Shaping a nanobody against the protease Prp

The target is the ribosomal processing cysteine protease Prp from Leptonema illini: MIEISLRSDSEGRLTELQATGHAGLAVKGNDILCAAVSALLENLAAGLSEVVKAAEVRRDGDELRILIRPEAATELLCGTTLLTLKRLQSQHPDRIRITIQPELS

The starting nanobody, numbered sequentially along its chain, is: DVQLVESGGGVVQPGGSLRLSCVASGYLSVDYVLGWYRQAPGKEREKVAHITSYGGTGYADSAKGRFTISRDESKNTVYLQMNSLRPEDTAAYYCRALDLVLDRDYWGQGTLVTVSS

Every structure and outcome here is a computed prediction, and none comes from an experiment.

Does changing the binder's Asp31 to Phe and Thr52 to Asn sacrifice predicted binding strength? Yes, a great deal. In the starting design, Asp31 in CDR1 lies against the target's Glu75, and Thr52 in CDR2 rests on the target's Gly12. The variant has no reliable pose, and neither change can be blamed alone.

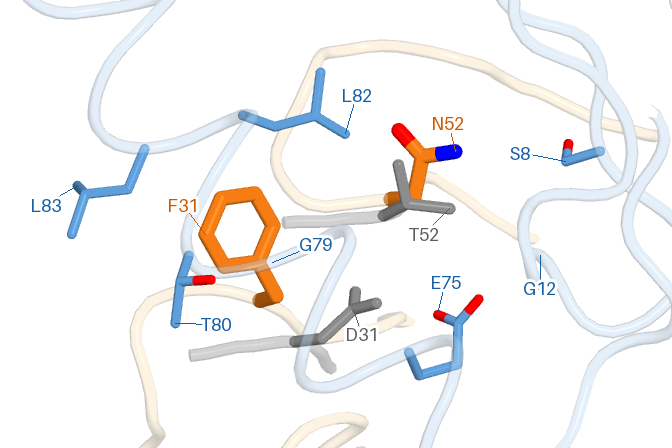
Asp31 to Phe and Thr52 to Asn near the target's Glu75 and Gly12, with old side chains gray, new ones orange and target residues blue. The close-ups each come from a single predicted structure, whose polar contacts are dashed; only those that persist from model to model count as bonds in the text.

Is the predicted effect of Asp31 to Glu with Leu100 to Met positive, negative or null? Negative. Glutamate keeps a negative charge beside the target's Glu75, while methionine replaces a CDR3 leucine that touches Arg13 and Glu75. The complex cannot be placed with confidence, and the two effects cannot be separated.

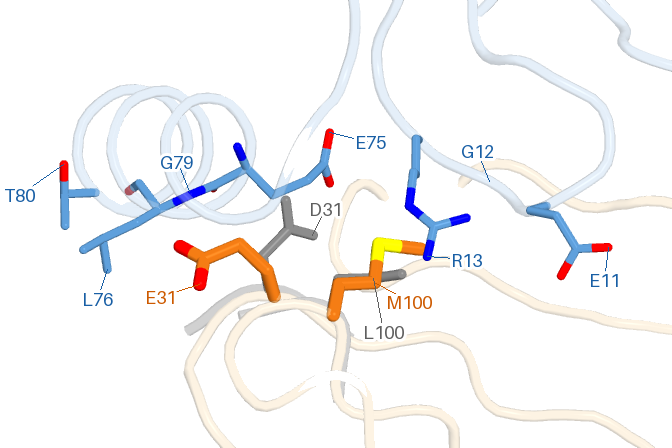
Leu100 to Met and Asp31 to Glu near the target's Arg13 and Glu75.

Is predicted binding enhanced by Leu100 to Phe? Yes, it is. The ring keeps leucine's contacts with the target's Arg13 and Glu75 and also reaches Gly12. Next door, the binder's Val101 picks up Glu75, although its Val30 loses Leu83. A broad, flat side chain probably covers the exposed backbone at glycine better. This variant becomes the parent sequence, the best so far, on which further changes are made.

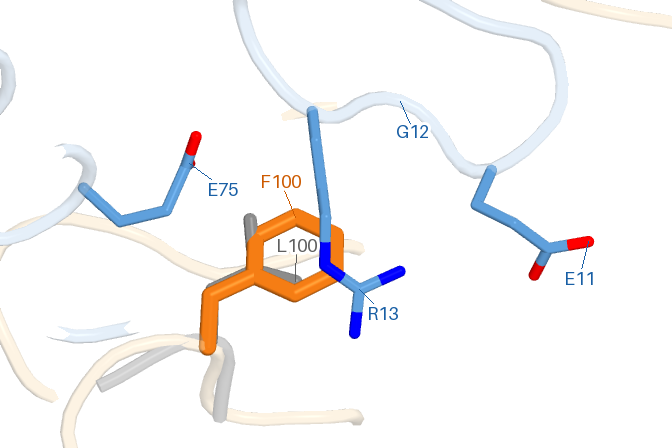
Leu100 to Phe beside the target's Gly12, Arg13 and Glu75.

Would Val30 to Phe be expected to hurt the binder's grip? Yes, badly. Val30 in CDR1 sits against the target's Gly79, where the lack of a side chain lets the binder come close to a helix. With phenylalanine no dependable pose emerges, perhaps because the ring needs more room than that close approach allows.

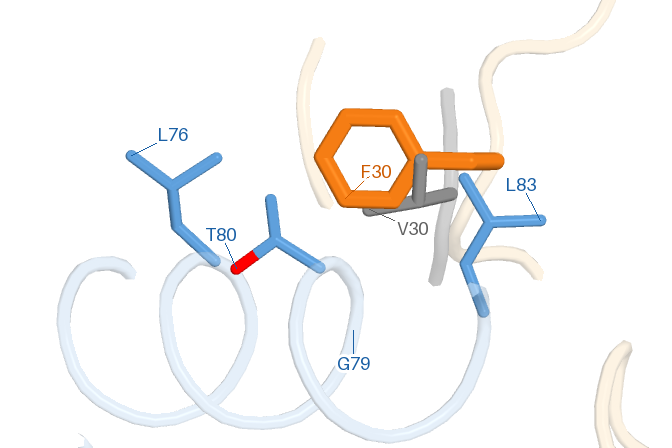
Val30 to Phe near the target's Gly79 and Leu83.

Is modelled binding better after Gly56 to Ile, or not? It is worse. Gly56 in CDR2 only grazes the target's Ile100. Isoleucine settles against that residue and Ser8, and the binder's Glu73 forms a salt bridge with the target's Lys86. These gains do not explain the loss, though a bulky side chain may strain the loop.

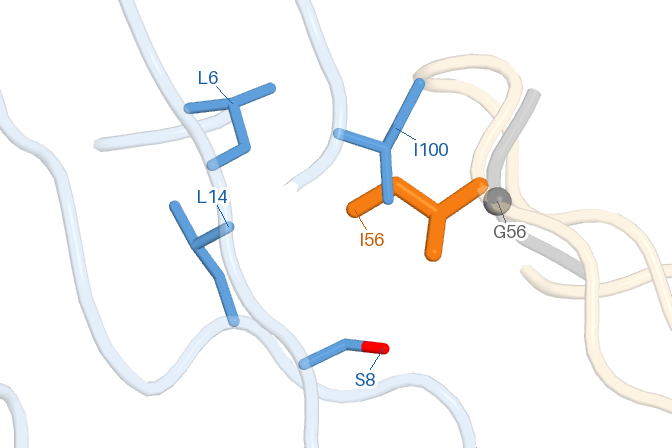
Gly56 to Ile beside the target's Ser8 and Ile100.

Does Gly56 to Tyr sacrifice predicted strength? Yes, heavily. Where glycine just brushed the target's Ile100, tyrosine leaves the binder without a trustworthy pose. It fares worse than the smaller isoleucine, which suggests limited space here.

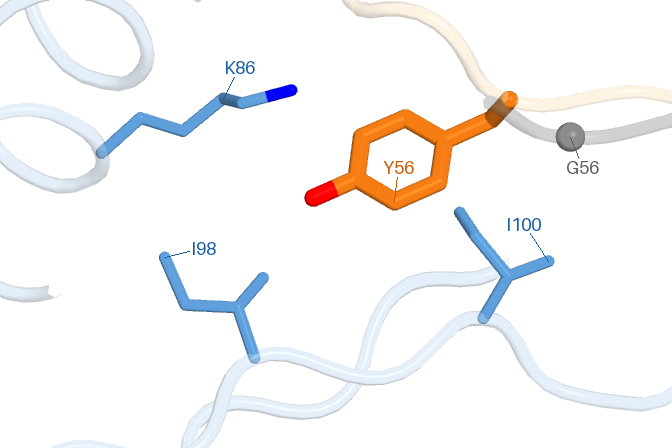
Gly56 to Tyr near the target's Lys86, Ile98 and Ile100.

Is the computed effect of His50 to Thr on affinity positive, negative or null? Negative. His50 in CDR2 lightly touches the target's loop at Ser10, Glu11 and Gly12, whereas the shorter threonine makes no lasting contact. Even that light touch may be useful, or histidine may help support the binder's own loops.

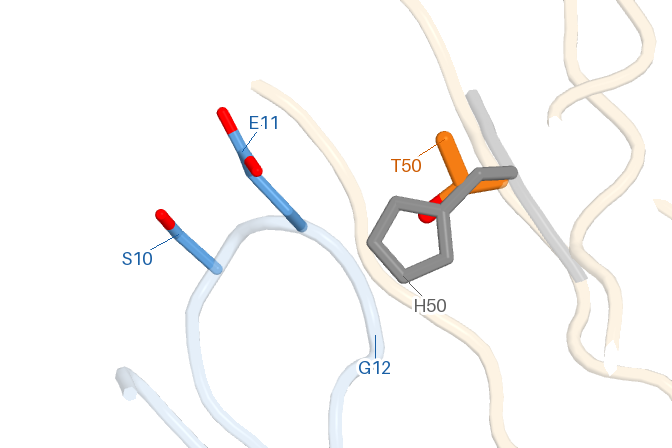
His50 to Thr facing the target's Ser10, Glu11 and Gly12.

Is binding predicted to be enhanced by Val30 to Leu? No, it is greatly diminished. Valine's contact with the target's Gly79 gives way to an uncertain pose. Leucine is also hydrophobic and only one carbon larger, so size or branching seems to matter more here than greasiness alone.

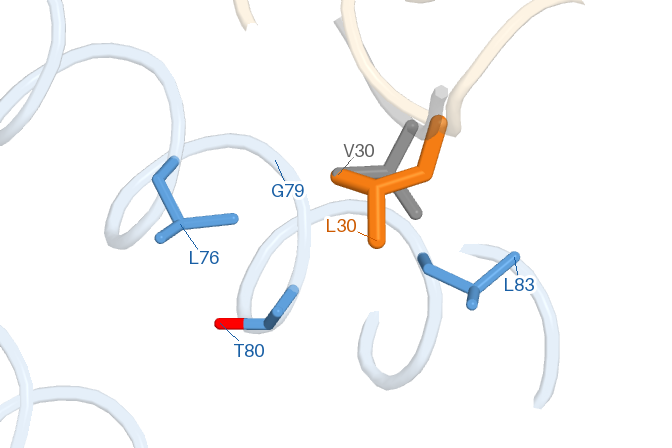
Val30 to Leu near the target's Gly79 and Leu83.

Would Tyr54 to Ser hurt the modelled grip? Yes, severely. In the parent sequence this CDR2 tyrosine nestles against the target's Leu14, Gly79 and Leu82 and hydrogen bonds to the backbone of Gly79. Serine keeps a hydroxyl but gives up the ring, and no convincing pose remains. This hydrophobic patch probably needs a large side chain to cover it.

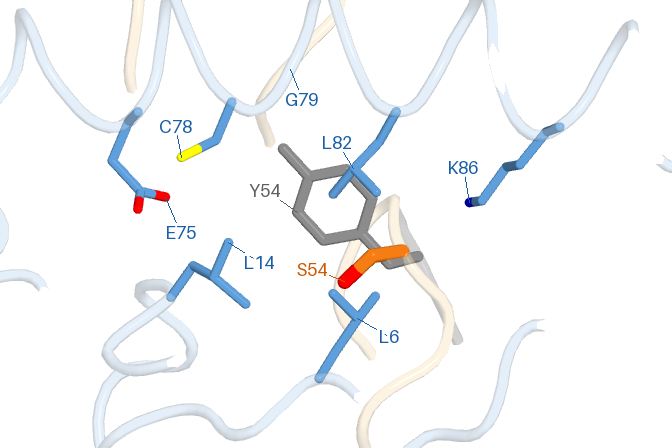
Tyr54 to Ser facing the target's Leu14, Gly79 and Leu82.

Is predicted binding better after Thr52 to Pro, or not? It is much worse. Threonine lies against the target's Gly12, while the proline variant has no settled pose. Proline restricts the backbone and removes its amide hydrogen, so it may distort CDR2.

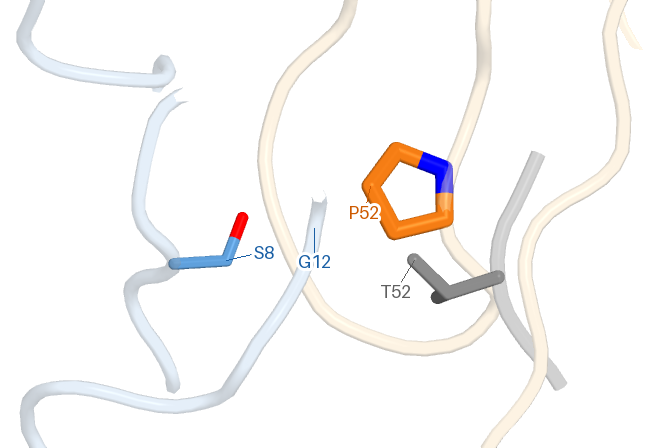
Thr52 to Pro near the target's Ser8 and Gly12.

Does Asp31 to Asn sacrifice predicted binding strength? No, strength improves greatly. Aspartate holds a negative charge close to the target's negative Glu75. Asparagine is nearly the same size, but it is neutral and can donate hydrogen bonds. It stays against Glu75 and bonds to both its side chain and its backbone, while the binder's Val30 regains the target's Leu83. Turning a repulsion into an attraction is the likely reason for the gain. Asn31 joins Phe100 in the parent sequence.

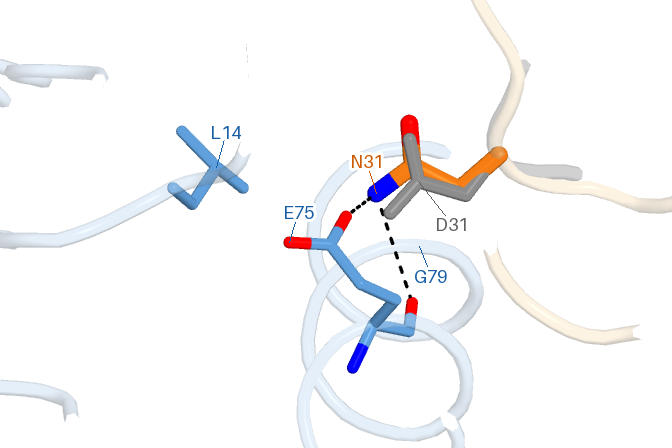
Asp31 to Asn beside the target's Glu75.

Is the predicted effect of Tyr54 to Asp with Gly58 to Ser positive, negative or null? Strongly negative. In the current parent sequence, Tyr54 touches the target's Leu6, Leu14, Leu82 and Ile100, with hydrogen bonds to Gly12 and Lys86. Gly58 in CDR2 only skims the target's Glu103. The variant yields no reliable pose. Putting a charge among leucines is a plausible cause, but Ser58 may contribute too.

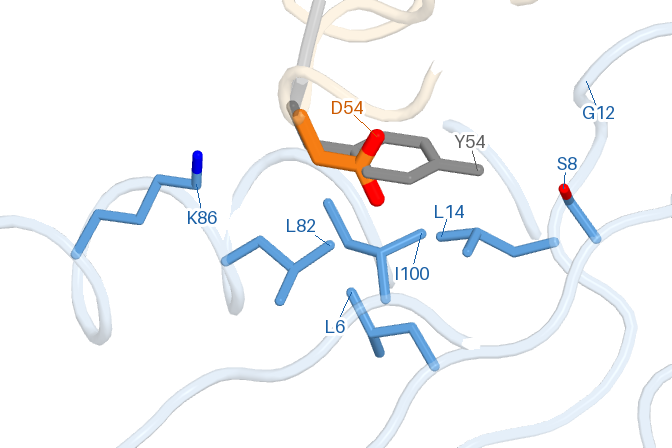
Tyr54 to Asp, laid onto the parent sequence's pose, near the target's Leu6, Leu14, Leu82 and Ile100.

Is computed binding enhanced by Tyr32 to Ile? No, it falls sharply. Neither residue at this CDR1 position keeps contact with the target, yet the interface shifts. The binder's Tyr54 loses the target's Ile100 and its backbone hydrogen bond to Lys86, and Val30 loses Thr80. New contacts from the binder's Ser53 to Lys86 and from its Phe100 to Glu11 evidently do not compensate. Tyr32 may brace the loops that do the binding.

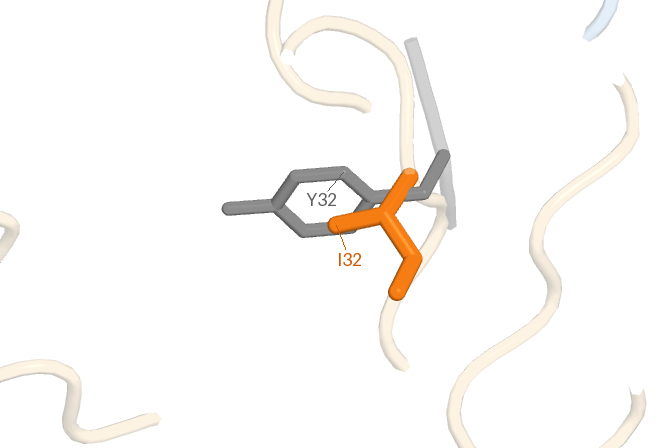
Tyr32 to Ile, with no target residue close enough to be drawn.

Would Tyr54 to Phe with Asp103 to Glu be expected to hurt the grip? No, the predicted grip improves. Phenylalanine gives up tyrosine's hydrogen bonds and its contacts with the target's Leu6, Leu14 and Ile100, and lies instead against Gly79, Leu82 and Lys86. In CDR3, Asp103 has no stable contact, but the longer glutamate reaches the target's Ala72. This trial alone cannot divide the credit, and both changes enter the parent sequence.

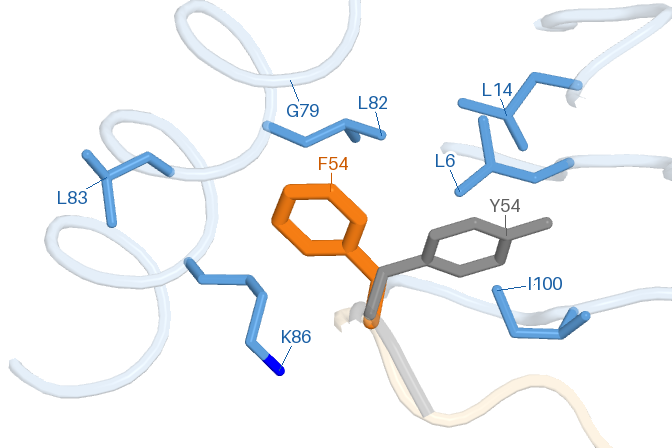
Tyr54 to Phe among the target's Gly79, Leu82 and Lys86.

Is predicted binding better after Gly56 to Ala, or not? It is about the same. The methyl group turns a glancing touch on the target's Ile100 into a proper contact, with no clear benefit. Taken with isoleucine and tyrosine, this suggests the position tolerates only a small residue. The parent sequence keeps glycine.

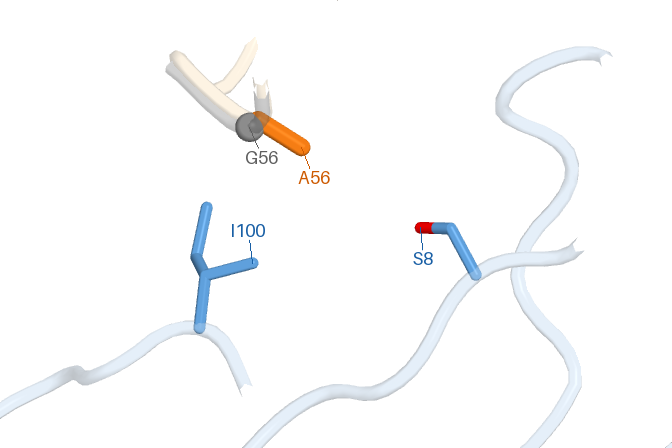
Gly56 to Ala near the target's Ser8 and Ile100.

Does changing Phe54 back to Tyr sacrifice modelled strength? No, strength is preserved. The ring trades the target's Gly79 and Lys86 for Leu6, Leu14 and Ile100, keeps Leu82, and again hydrogen bonds to the backbone of Gly12. Either aromatic residue appears to serve. Because this variant retains the binder's Glu103, the earlier paired gain probably owes more to that change. Phe54 stays.

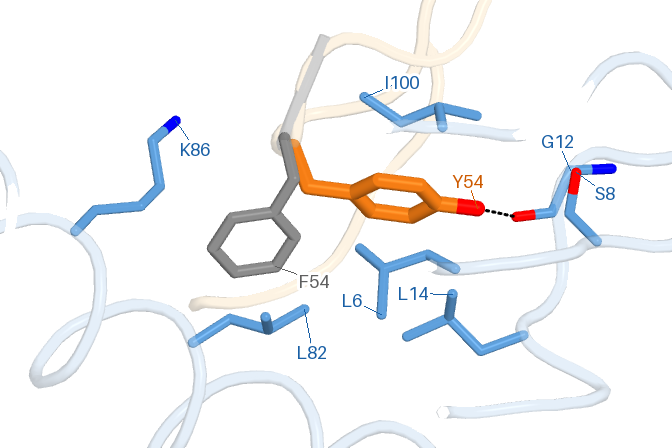
Phe54 to Tyr among the target's Leu6, Gly12, Leu14, Leu82 and Ile100.

Is the predicted effect of Leu98 to Arg positive, negative or null? Essentially null. Leu98 in CDR3 makes only faint contact with the target's Arg13. Arginine makes no persistent contact, and the binder's Val30 loses the target's Leu83. The position seems peripheral enough to accept a charge, and the parent sequence keeps leucine.

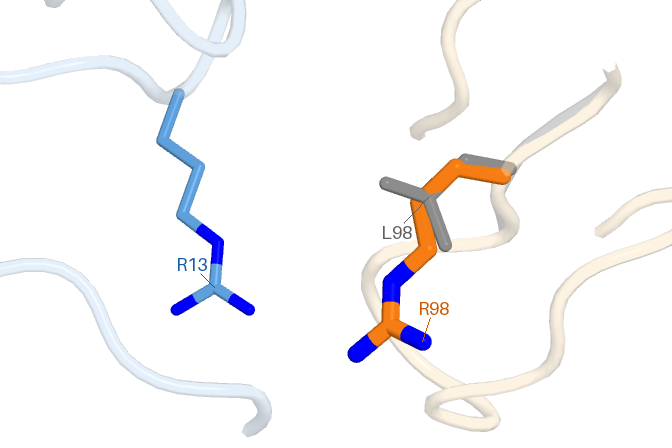
Leu98 to Arg near the target's Arg13.

The best design overall carries Asp31 to Asn, Tyr54 to Phe, Leu100 to Phe and Asp103 to Glu. It is predicted to bind far better than the starting nanobody, with a confidently modelled interface.

Its sequence is: DVQLVESGGGVVQPGGSLRLSCVASGYLSVNYVLGWYRQAPGKEREKVAHITSFGGTGYADSAKGRFTISRDESKNTVYLQMNSLRPEDTAAYYCRALDFVLERDYWGQGTLVTVSS

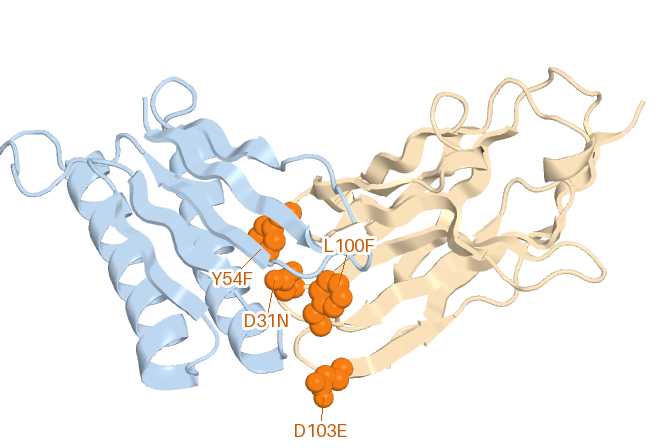
The final complex, with the target pale blue, the binder pale orange and the side chains that differ from the start as orange spheres.

So what does this target want from a binder? The predictions favor covering its helical surface from Ala72 to Lys86 together with its loop from Ser10 to Arg13. Opposite the target's Glu75 they favor a neutral hydrogen bond donor, Asn31, over an acid. They favor an aromatic ring at binder position 54, either Phe or Tyr, against the patch around Leu82, and Phe at binder position 100 across Gly12, Arg13 and Glu75. Compact Val30 suits Gly79 and Leu83, Val101 sits against Glu75 and Leu76, and the binder's Glu103 reaches Ala72. On the loop side, Thr52 rests on Gly12, and the framework's Lys47 hydrogen bonds to the backbone of Ser10.

The predictions argue against bulk at binder positions 30 and 56, a small polar residue at 54, and proline at 52. They also favor keeping Tyr32 and His50, which appear to matter despite having little or no direct contact with the target.